# Tuning a Minibinder Against a Pentapeptide Repeat Protein

Our target is a pentapeptide repeat-containing protein from the cyanobacterium Pseudanabaena.

Target sequence: MKTFISSCLAILGTLGAISLTSYSELAFADPNHLRQVLQTRSCEGCDLVREKLSFANLRGANLRNANLFSADLKLSDLREANLIGAILDKADLRGADLTGADLTGAYMSEANFCGAIMPDGQKFTVGCPKPAK

The site lies mostly on loops. It includes the target's hydrophobic Phe55 and Leu75, basic Lys52, Lys74, Arg94 and Lys123, and acidic Asp72 and Asp97. Our 89-residue binder meets it with its second and fourth helices.

Starting binder: MTIEEFLDQLDEEQQEDVISGLEYMVQQGLPKVESEEELENNPVYQDVERKLVKHFADWLEEEGIEVDDFKKKFREASFDYLQEVRKAQ

Predicted structure:
């Protein structure tokens, strides 16, 4: 118990000193690309792997060939977005609005579209969990 | 209504959705708002509220929850949360 507590204190001190740079930015995606897409809505070919983009306003964004593997896009606004050739494998798109988005050539294996509004304006319900009764 | 009281009315997935919206509001600088009226008129808040209402629409209907009542509770809870974040900064 005491050794575990001492190890936790050391980890907390380290996280306090380097928490912004040590874990998520180095392991998963380029943090400059996250800033770019959120600020400019233009991130063609960007590395956005596992990024948190839930609720993001990405209407009309240029995400052509972007790598969104396993990204969190829940409830994001992707209306009219260019997703041509984007990698959306394992991305979480639950409740996202993709009305008018272009998914031509996108990779979507294991992506979760449940409750999303698809490019044609219809809600995606195929293979989605049913409410408990 | 506090944020804790509001979340207690939701299932685990709904709580995660609400928390994600609150985190987005913090990221966008909303803890600076000083009143519920200022929050209600904020475009980022309005966008998050709209998205959650749309996302929960079937659930609200099934439970017989008025949309305006949900909006009021969400606004009160959001303001409570944002004030706590502001104090911690």
């Amino acid at each position: 118990m005491k050794t575990f507590i001492s190890s936790c204190l050391a980890i907390l001190g380290t996280l306090g000193a380097i928490s912004l740079t040590s874990y998520s930015e180095l392991a998963f995606a380029d943090p400059n690309h996250l800033r770019q897409v959120l600020q400019t809505r233009s991130c063609e070919g960007c590395d956005l792997v596992r990024e948190k983009l839930s609720f993001a306003n990405l209407r009309g964004a240029n995400l052509r060939n972007a790598n969104l593997f396993s990204a969190d896009l829940k409830l994001s606004d992707l209306r009219e977005a260019n997703l041509i050739g984007a990698i959306l494998d394992k991305a979480d798109l639950r409740g996202a609005d993709l009305t008018g988005a272009d998914l031509t050539g996108a990779y979507m294996s294991e992506a979760n579209f449940c409750g999303a509004i698809m490019p044609d304006g219809q809600k995606f319900t195929v293979g989605c969990p049913k409410p408990a009764k | 209504m506090t944020i804790e009281e509001f979340l207690d009315q939701l299932d685990e997935e709904q709580q995660e959705d609400v928390i994600s919206g609150l985190e987005y509001m913090v990221q966008q600088g909303l803890p600076k708002v000083e009143s519920e009226e200022e929050l209600e008129n904020n475009p980022v808040y309005q966008d998050v509220e709209r998205k959650l209402v749309k996302h929960f629409a079937d659930w609200l209907e099934e439970e017989g929850i008025e949309v305006d009542d949900f909006k009021k509770k969400f606004r009160e809870a959001s303001f409570d949360y944002l004030q706590e974040v502001r104090k911690a900064q």

Every structure and outcome here is computed, not measured. We compare each variant with the best design so far, which we call the template.

## Trial 1: D47K

The D47K variant is one to drop, with far worse predicted binding. The binder's Asp47, on helix 4, only grazes the target's Phe55, yet with lysine there the model cannot place the binder reliably. Added positive charge may suit this lysine-bearing site poorly, but the contacts don't establish that.

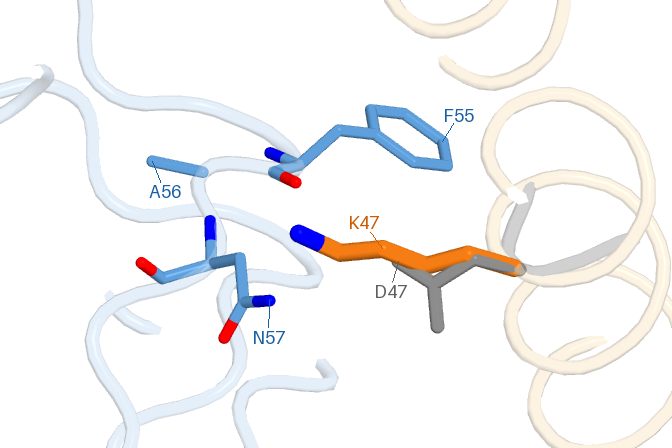
D47K laid onto the earlier pose near target Phe55, Ala56 and Asn57, with the old side chain gray, the new one orange and target residues blue. Here and below, any dashes link polar atoms that lie close in one sampled model; a bond that most other predictions lack is treated as absent in the text.

## Trial 2: Q27R

According to the structural model, Q27R leaves binding essentially unaffected. On helix 2, glutamine brushes the target's Leu38, and arginine brushes its Ser54 instead. We trade one marginal contact for another and keep the template.

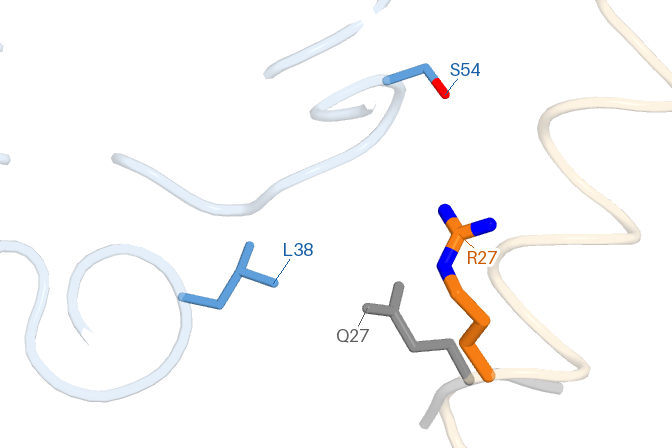
Q27R with target Leu38 and Ser54.

## Trial 3: K54R + H55Y

The predicted effect of K54R + H55Y on binding is an improvement. On helix 4, arginine preserves lysine's salt bridge to target Asp97 and its contact with Ile117. Histidine rests against target Leu75, while the larger tyrosine also reaches Arg94 and Gly95.

The pose shifts: binder Lys51 gains a hydrogen bond to the Leu75 backbone, and binder Asp17 loses touch with that leucine. Tyrosine's wider coverage plausibly helps, though we cannot separate the two replacements. Both enter the template.

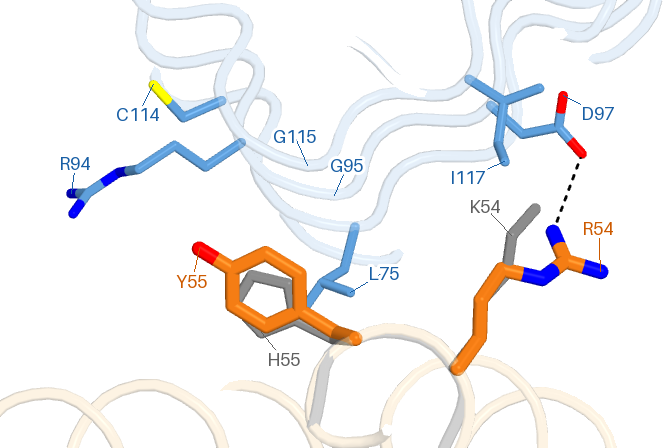
K54R + H55Y, with the old binder laid onto the new pose, near target Leu75, Arg94, Gly95 and Asp97.

## Trial 4: Q27M + E62D

Q27M + E62D is expected to leave affinity about intact. Methionine gives up the faint contact with target Leu38, and neither acid at binder position 62, on helix 4, engages the target steadily. Binder Lys51 loses its hydrogen bond to Leu75 at no evident cost. The template stands.

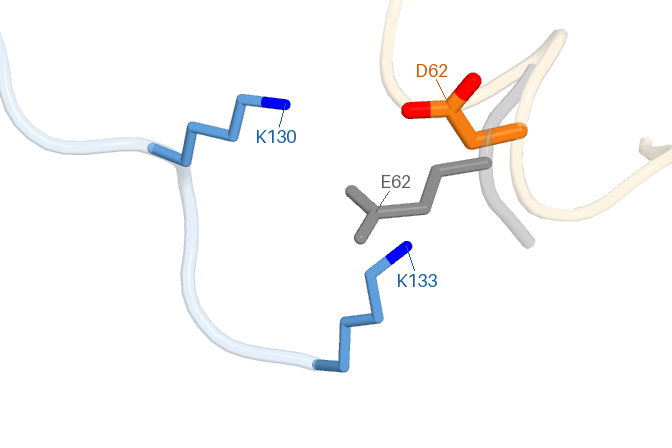
E62D with target Lys130 and Lys133.

## Trial 5: L22F

With L22F, the modelled binder grips about the same. Although this position is on helix 2, neither leucine nor phenylalanine makes lasting contact with the target, so the ring apparently has nothing to add. We keep leucine.

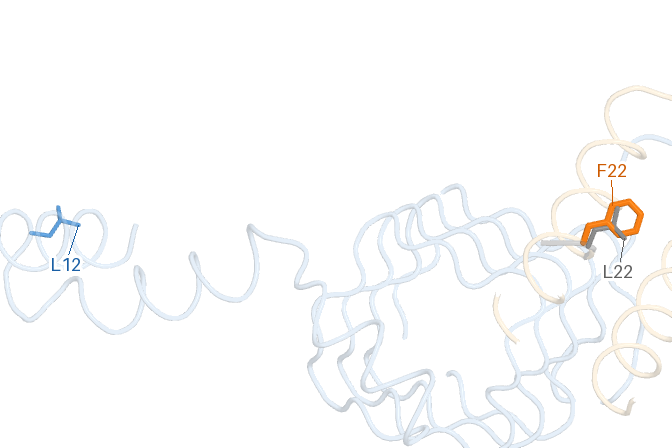
L22F with target Leu12.

## Trial 6: Y24R + D58N

After Y24R + D58N, the binder shows a predicted loss in affinity. On helix 2, arginine retains tyrosine's contacts with target Phe55 and Ala56 and adds a hydrogen bond to the Ser54 backbone. On helix 4, neutral asparagine forfeits aspartate's salt bridge to target Lys123 and just skims Pro131. The lost charge pair may outweigh the new bond, but either replacement could be responsible. Neither is kept.

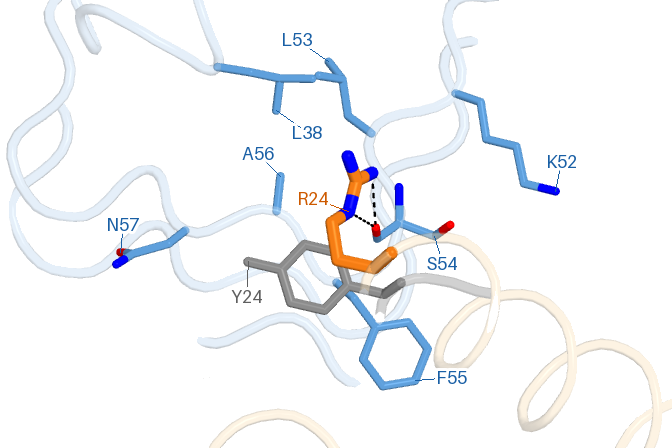
Y24R with target Ser54, Phe55 and Ala56.

## Trial 7: R54K + Y55R

The R54K + Y55R variant is predicted to bind far worse, so we drop it. The pose moves, and the binder's Lys54 holds neither Asp97 nor Ile117 of the target. Its Arg55 keeps Leu75 but loses Arg94 and Gly95.

Lysine did reach Asp97 in the starting design, so I suspect the new arginine, which removes a ring and puts positive charge near target Arg94. The paired change leaves that unproven.

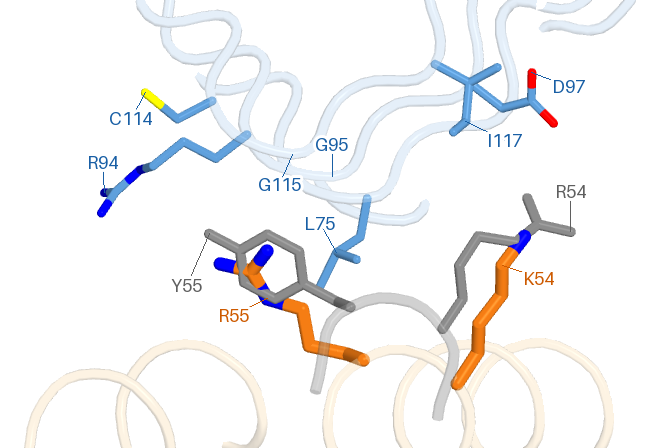
R54K + Y55R with target Leu75, Arg94, Asp97 and Ile117.

## Trial 8: D17A

According to the model, D17A increases binding. That is surprising, because this helix 2 aspartate forms a salt bridge with target Lys74, whereas alanine only lightly meets Phe55 and Leu75.

But the binder resettles. Its Glu16 pairs with target Arg94 and its Trp59 meets Pro131, while its Lys51 loses the hydrogen bond to Leu75. A small, uncharged side chain may permit a better overall fit beside these hydrophobic residues. Ala17 joins the template.

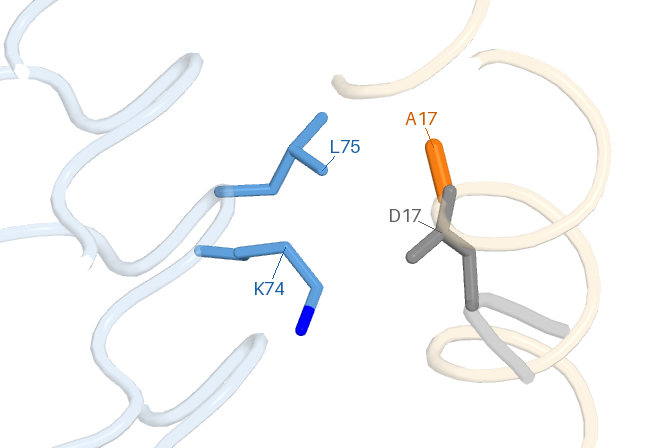
D17A with target Lys74 and Leu75.

## Trial 9: Y24K + D58L

The computed effect of Y24K + D58L on binding is a large reduction. Lysine still lies against target Phe55, though without tyrosine's aromatic face, and leucine cannot replace the salt bridge to target Lys123. The pose shifts, bringing binder Asp11 against target Pro131. As in trial 6, the ring and the acid go together, so we cannot divide the blame. The template stays.

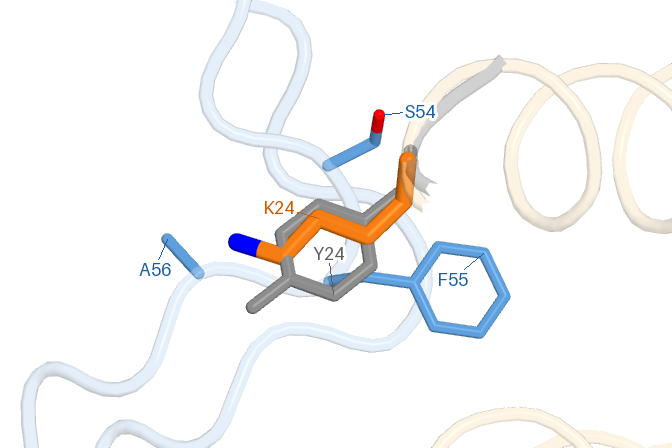
Y24K, with the old binder laid onto the new pose, near target Ser54, Phe55 and Ala56.

## Trial 10: S20D + P31L

S20D + P31L is expected to raise affinity. The helix 2 serine simply sits against target Phe55. Aspartate keeps that contact, adds Ser54, and forms salt bridges with Lys52 and Lys74, which appear to offset repulsion from the target's nearby Asp72.

Binder position 31, in a loop, has no stable target contact with either residue. Aspartate is thus the likelier contributor, although it isn't tested alone here. We carry both forward.

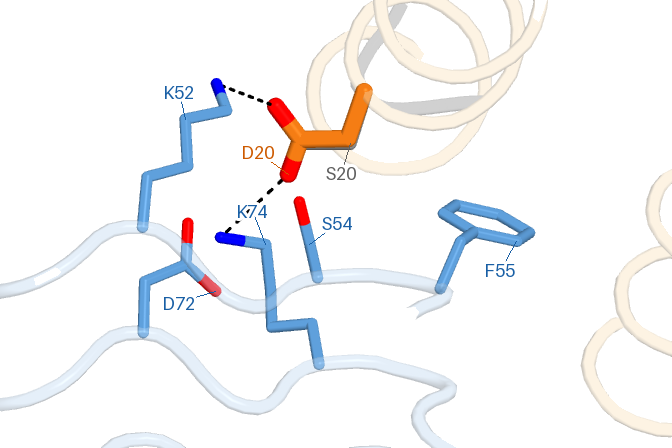
S20D with target Lys52, Phe55, Asp72 and Lys74.

## Trial 11: D20Y + L52S

With D20Y + L52S, the predicted grip is far worse, and the model finds no convincing binding arrangement. Tyrosine removes the charge that pairs with the target's lysines. Serine removes a helix 4 leucine that helps enclose target Phe55. Either loss could matter, and we keep neither replacement.

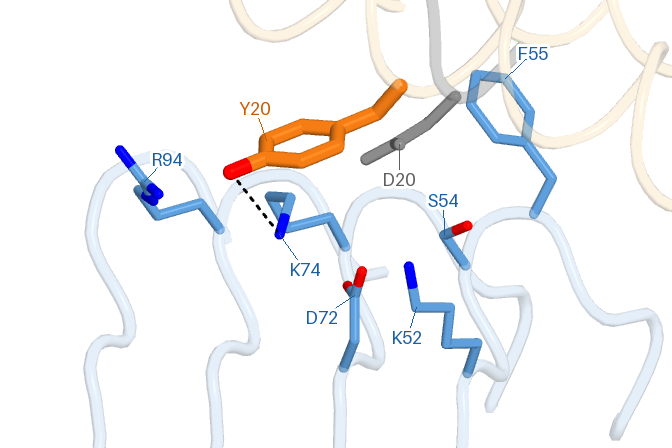
D20Y with target Lys52, Phe55 and Lys74.

## Trial 12: V48M

After V48M, the model shows a loss in affinity. Both side chains on helix 4 touch target Phe55, so the contacts don't explain the difference. Perhaps compact valine fits the ring better than long, flexible methionine. Valine remains.

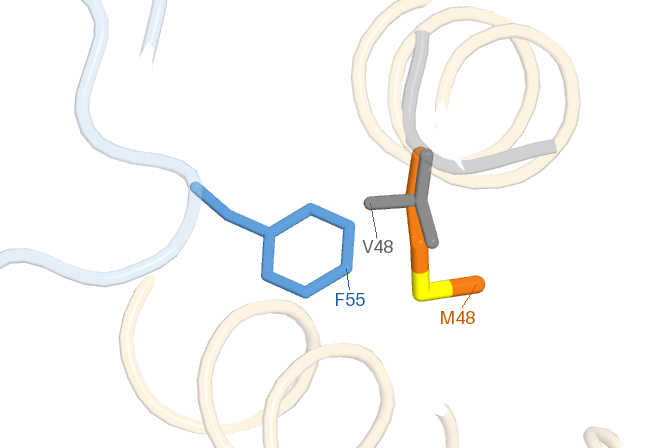
V48M with target Phe55.

## Trial 13: N42D

The N42D variant brings no clear gain or loss in predicted binding. This binder loop position makes no consistent target contact before or after, so the added charge seems to have no partner. The template is unchanged.

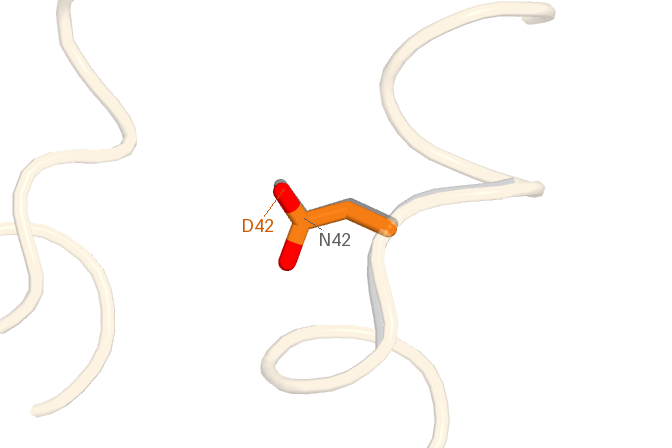
N42D, with no target residue close enough to draw.

## Trial 14: Q14W

According to the model, Q14W decreases binding. On helix 2, tryptophan turns glutamine's glancing contact with target Pro131 into real packing. Binder Tyr55 also reaches target Gly115, and binder Glu62 pairs with target Lys130. These additions don't account for the decline, and they remind us that extra contact need not help. We keep glutamine.

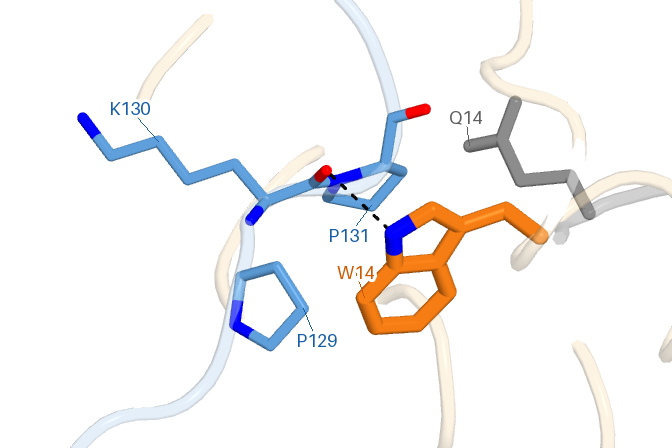
Q14W with target Pro129, Lys130 and Pro131.

## Trial 15: D20F

The predicted effect of D20F on binding is a large reduction. Phenylalanine lies against target Phe55 and Lys74, but the salt bridges to Lys52 and Lys74 vanish, as does binder Glu23's bridge to Lys52. This single replacement suggests that a bulky ring is a poor substitute for the small acid, consistent with trial 11. Asp20 stays.

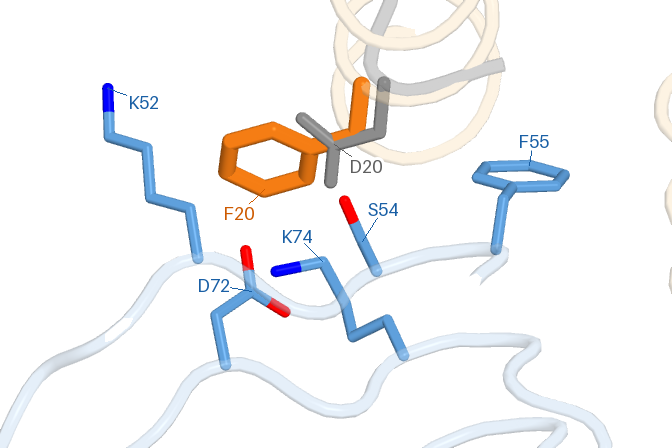
D20F with target Lys52, Phe55 and Lys74.

## Trial 16: E13I + E16S

E13I + E16S is expected to lower affinity. Both helix 2 glutamates form salt bridges with target Arg94. Isoleucine merely grazes that arginine, and serine only brushes target Lys74. Leaving Arg94 without these acidic partners is the likely cost, so we retain both glutamates.

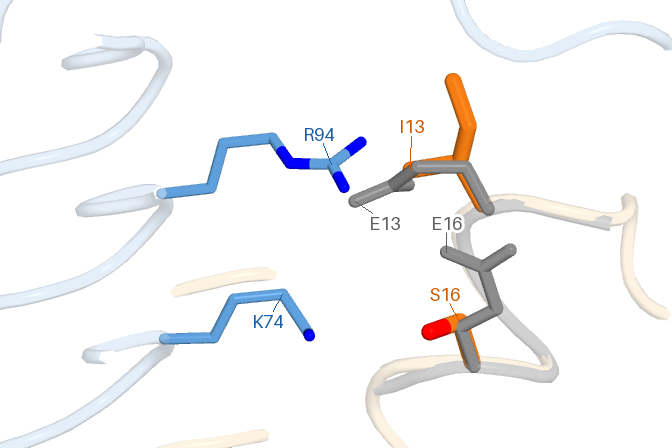
E13I + E16S with target Lys74 and Arg94.

## Trial 17: Y55W

With Y55W, the modelled binder grips worse. Tryptophan touches the same target residues as tyrosine: Leu75, Arg94 and Gly95. That offers no explanation, though the bulkier ring may fit less comfortably. We keep tyrosine.

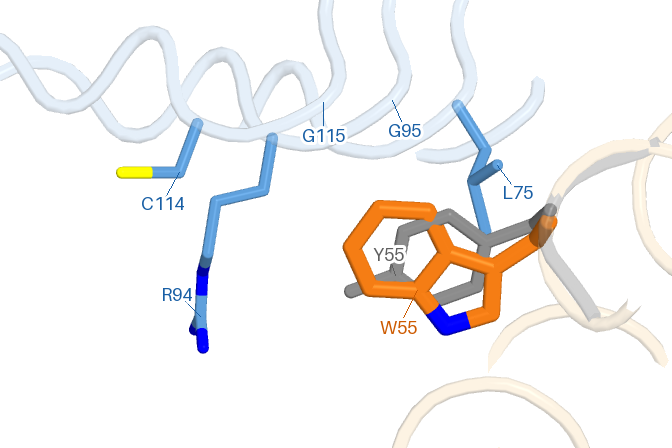
Y55W, with the old binder laid onto the new pose, near target Leu75, Arg94 and Gly95.

## Trial 18: E13K + R54M

After E13K + R54M, the binder shows a large predicted loss in affinity. Lysine turns an attraction to target Arg94 into a repulsion. Methionine gives up arginine's salt bridge to target Asp97 and its hydrogen bond to the Gly95 backbone, leaving only slight contact with Ile117 and Lys123. Both changes plausibly hurt, and neither is adopted.

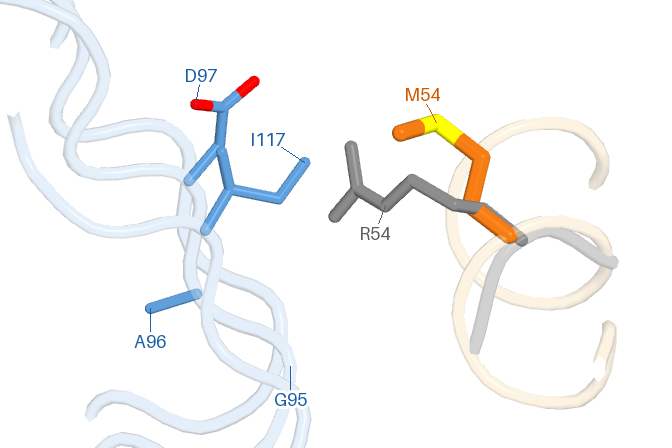
R54M with target Gly95, Asp97 and Ile117.

## Trial 19: Y55Q

The Y55Q variant is predicted to bind far worse, and we drop it. Glutamine keeps target Leu75 but loses Arg94 and Gly95, and binder Lys51's regained hydrogen bond to the Leu75 backbone doesn't compensate. Taken with histidine, arginine and tryptophan, this suggests that tyrosine's flat ring has the size and shape to span this patch.

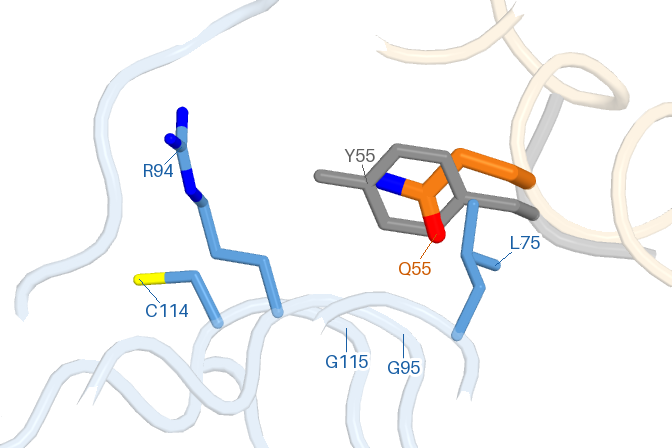
Y55Q with target Leu75, Arg94 and Gly95.

## What this target wants

The best design comes from trial 10 and carries D17A + S20D + P31L + K54R + H55Y. Its modelled interface is confident, and its predicted binding is far better than the starting design's.

Final binder: MTIEEFLDQLDEEQQEAVIDGLEYMVQQGLLKVESEEELENNPVYQDVERKLVRYFADWLEEEGIEVDDFKKKFREASFDYLQEVRKAQ

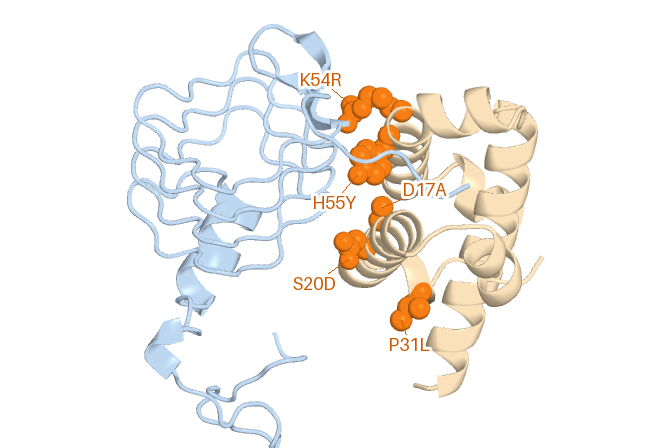
The final complex, with the target pale blue, the binder pale orange and side chains that differ from the start as orange spheres.

The predictions favor a snug enclosure around target Phe55, built from binder Tyr24, Val48, Lys51 and Leu52, with Lys51 also hydrogen-bonding to its backbone. Nearby, they favor small, neutral alanine at binder position 17 and tyrosine at 55, lying across the target's Leu75, Arg94 and Gly95.

Around that center, they favor matched charges. The binder's Glu13 and Glu16 face target Arg94, its Asp20 faces Lys52 and Lys74, its Glu23 faces Lys52, and its Asp58 faces Lys123. Binder Arg54 supplies the positive partner for target Asp97. Several of these residues change only in pairs, or not at all, so their individual worth is uncertain.

The predictions argue against stripping those charges, placing lysine at binder position 47, or adding bulk at 14, 20, 48 or beyond tyrosine at 55. The replacements tried at 22, 27, 42 and 62 make little computed difference.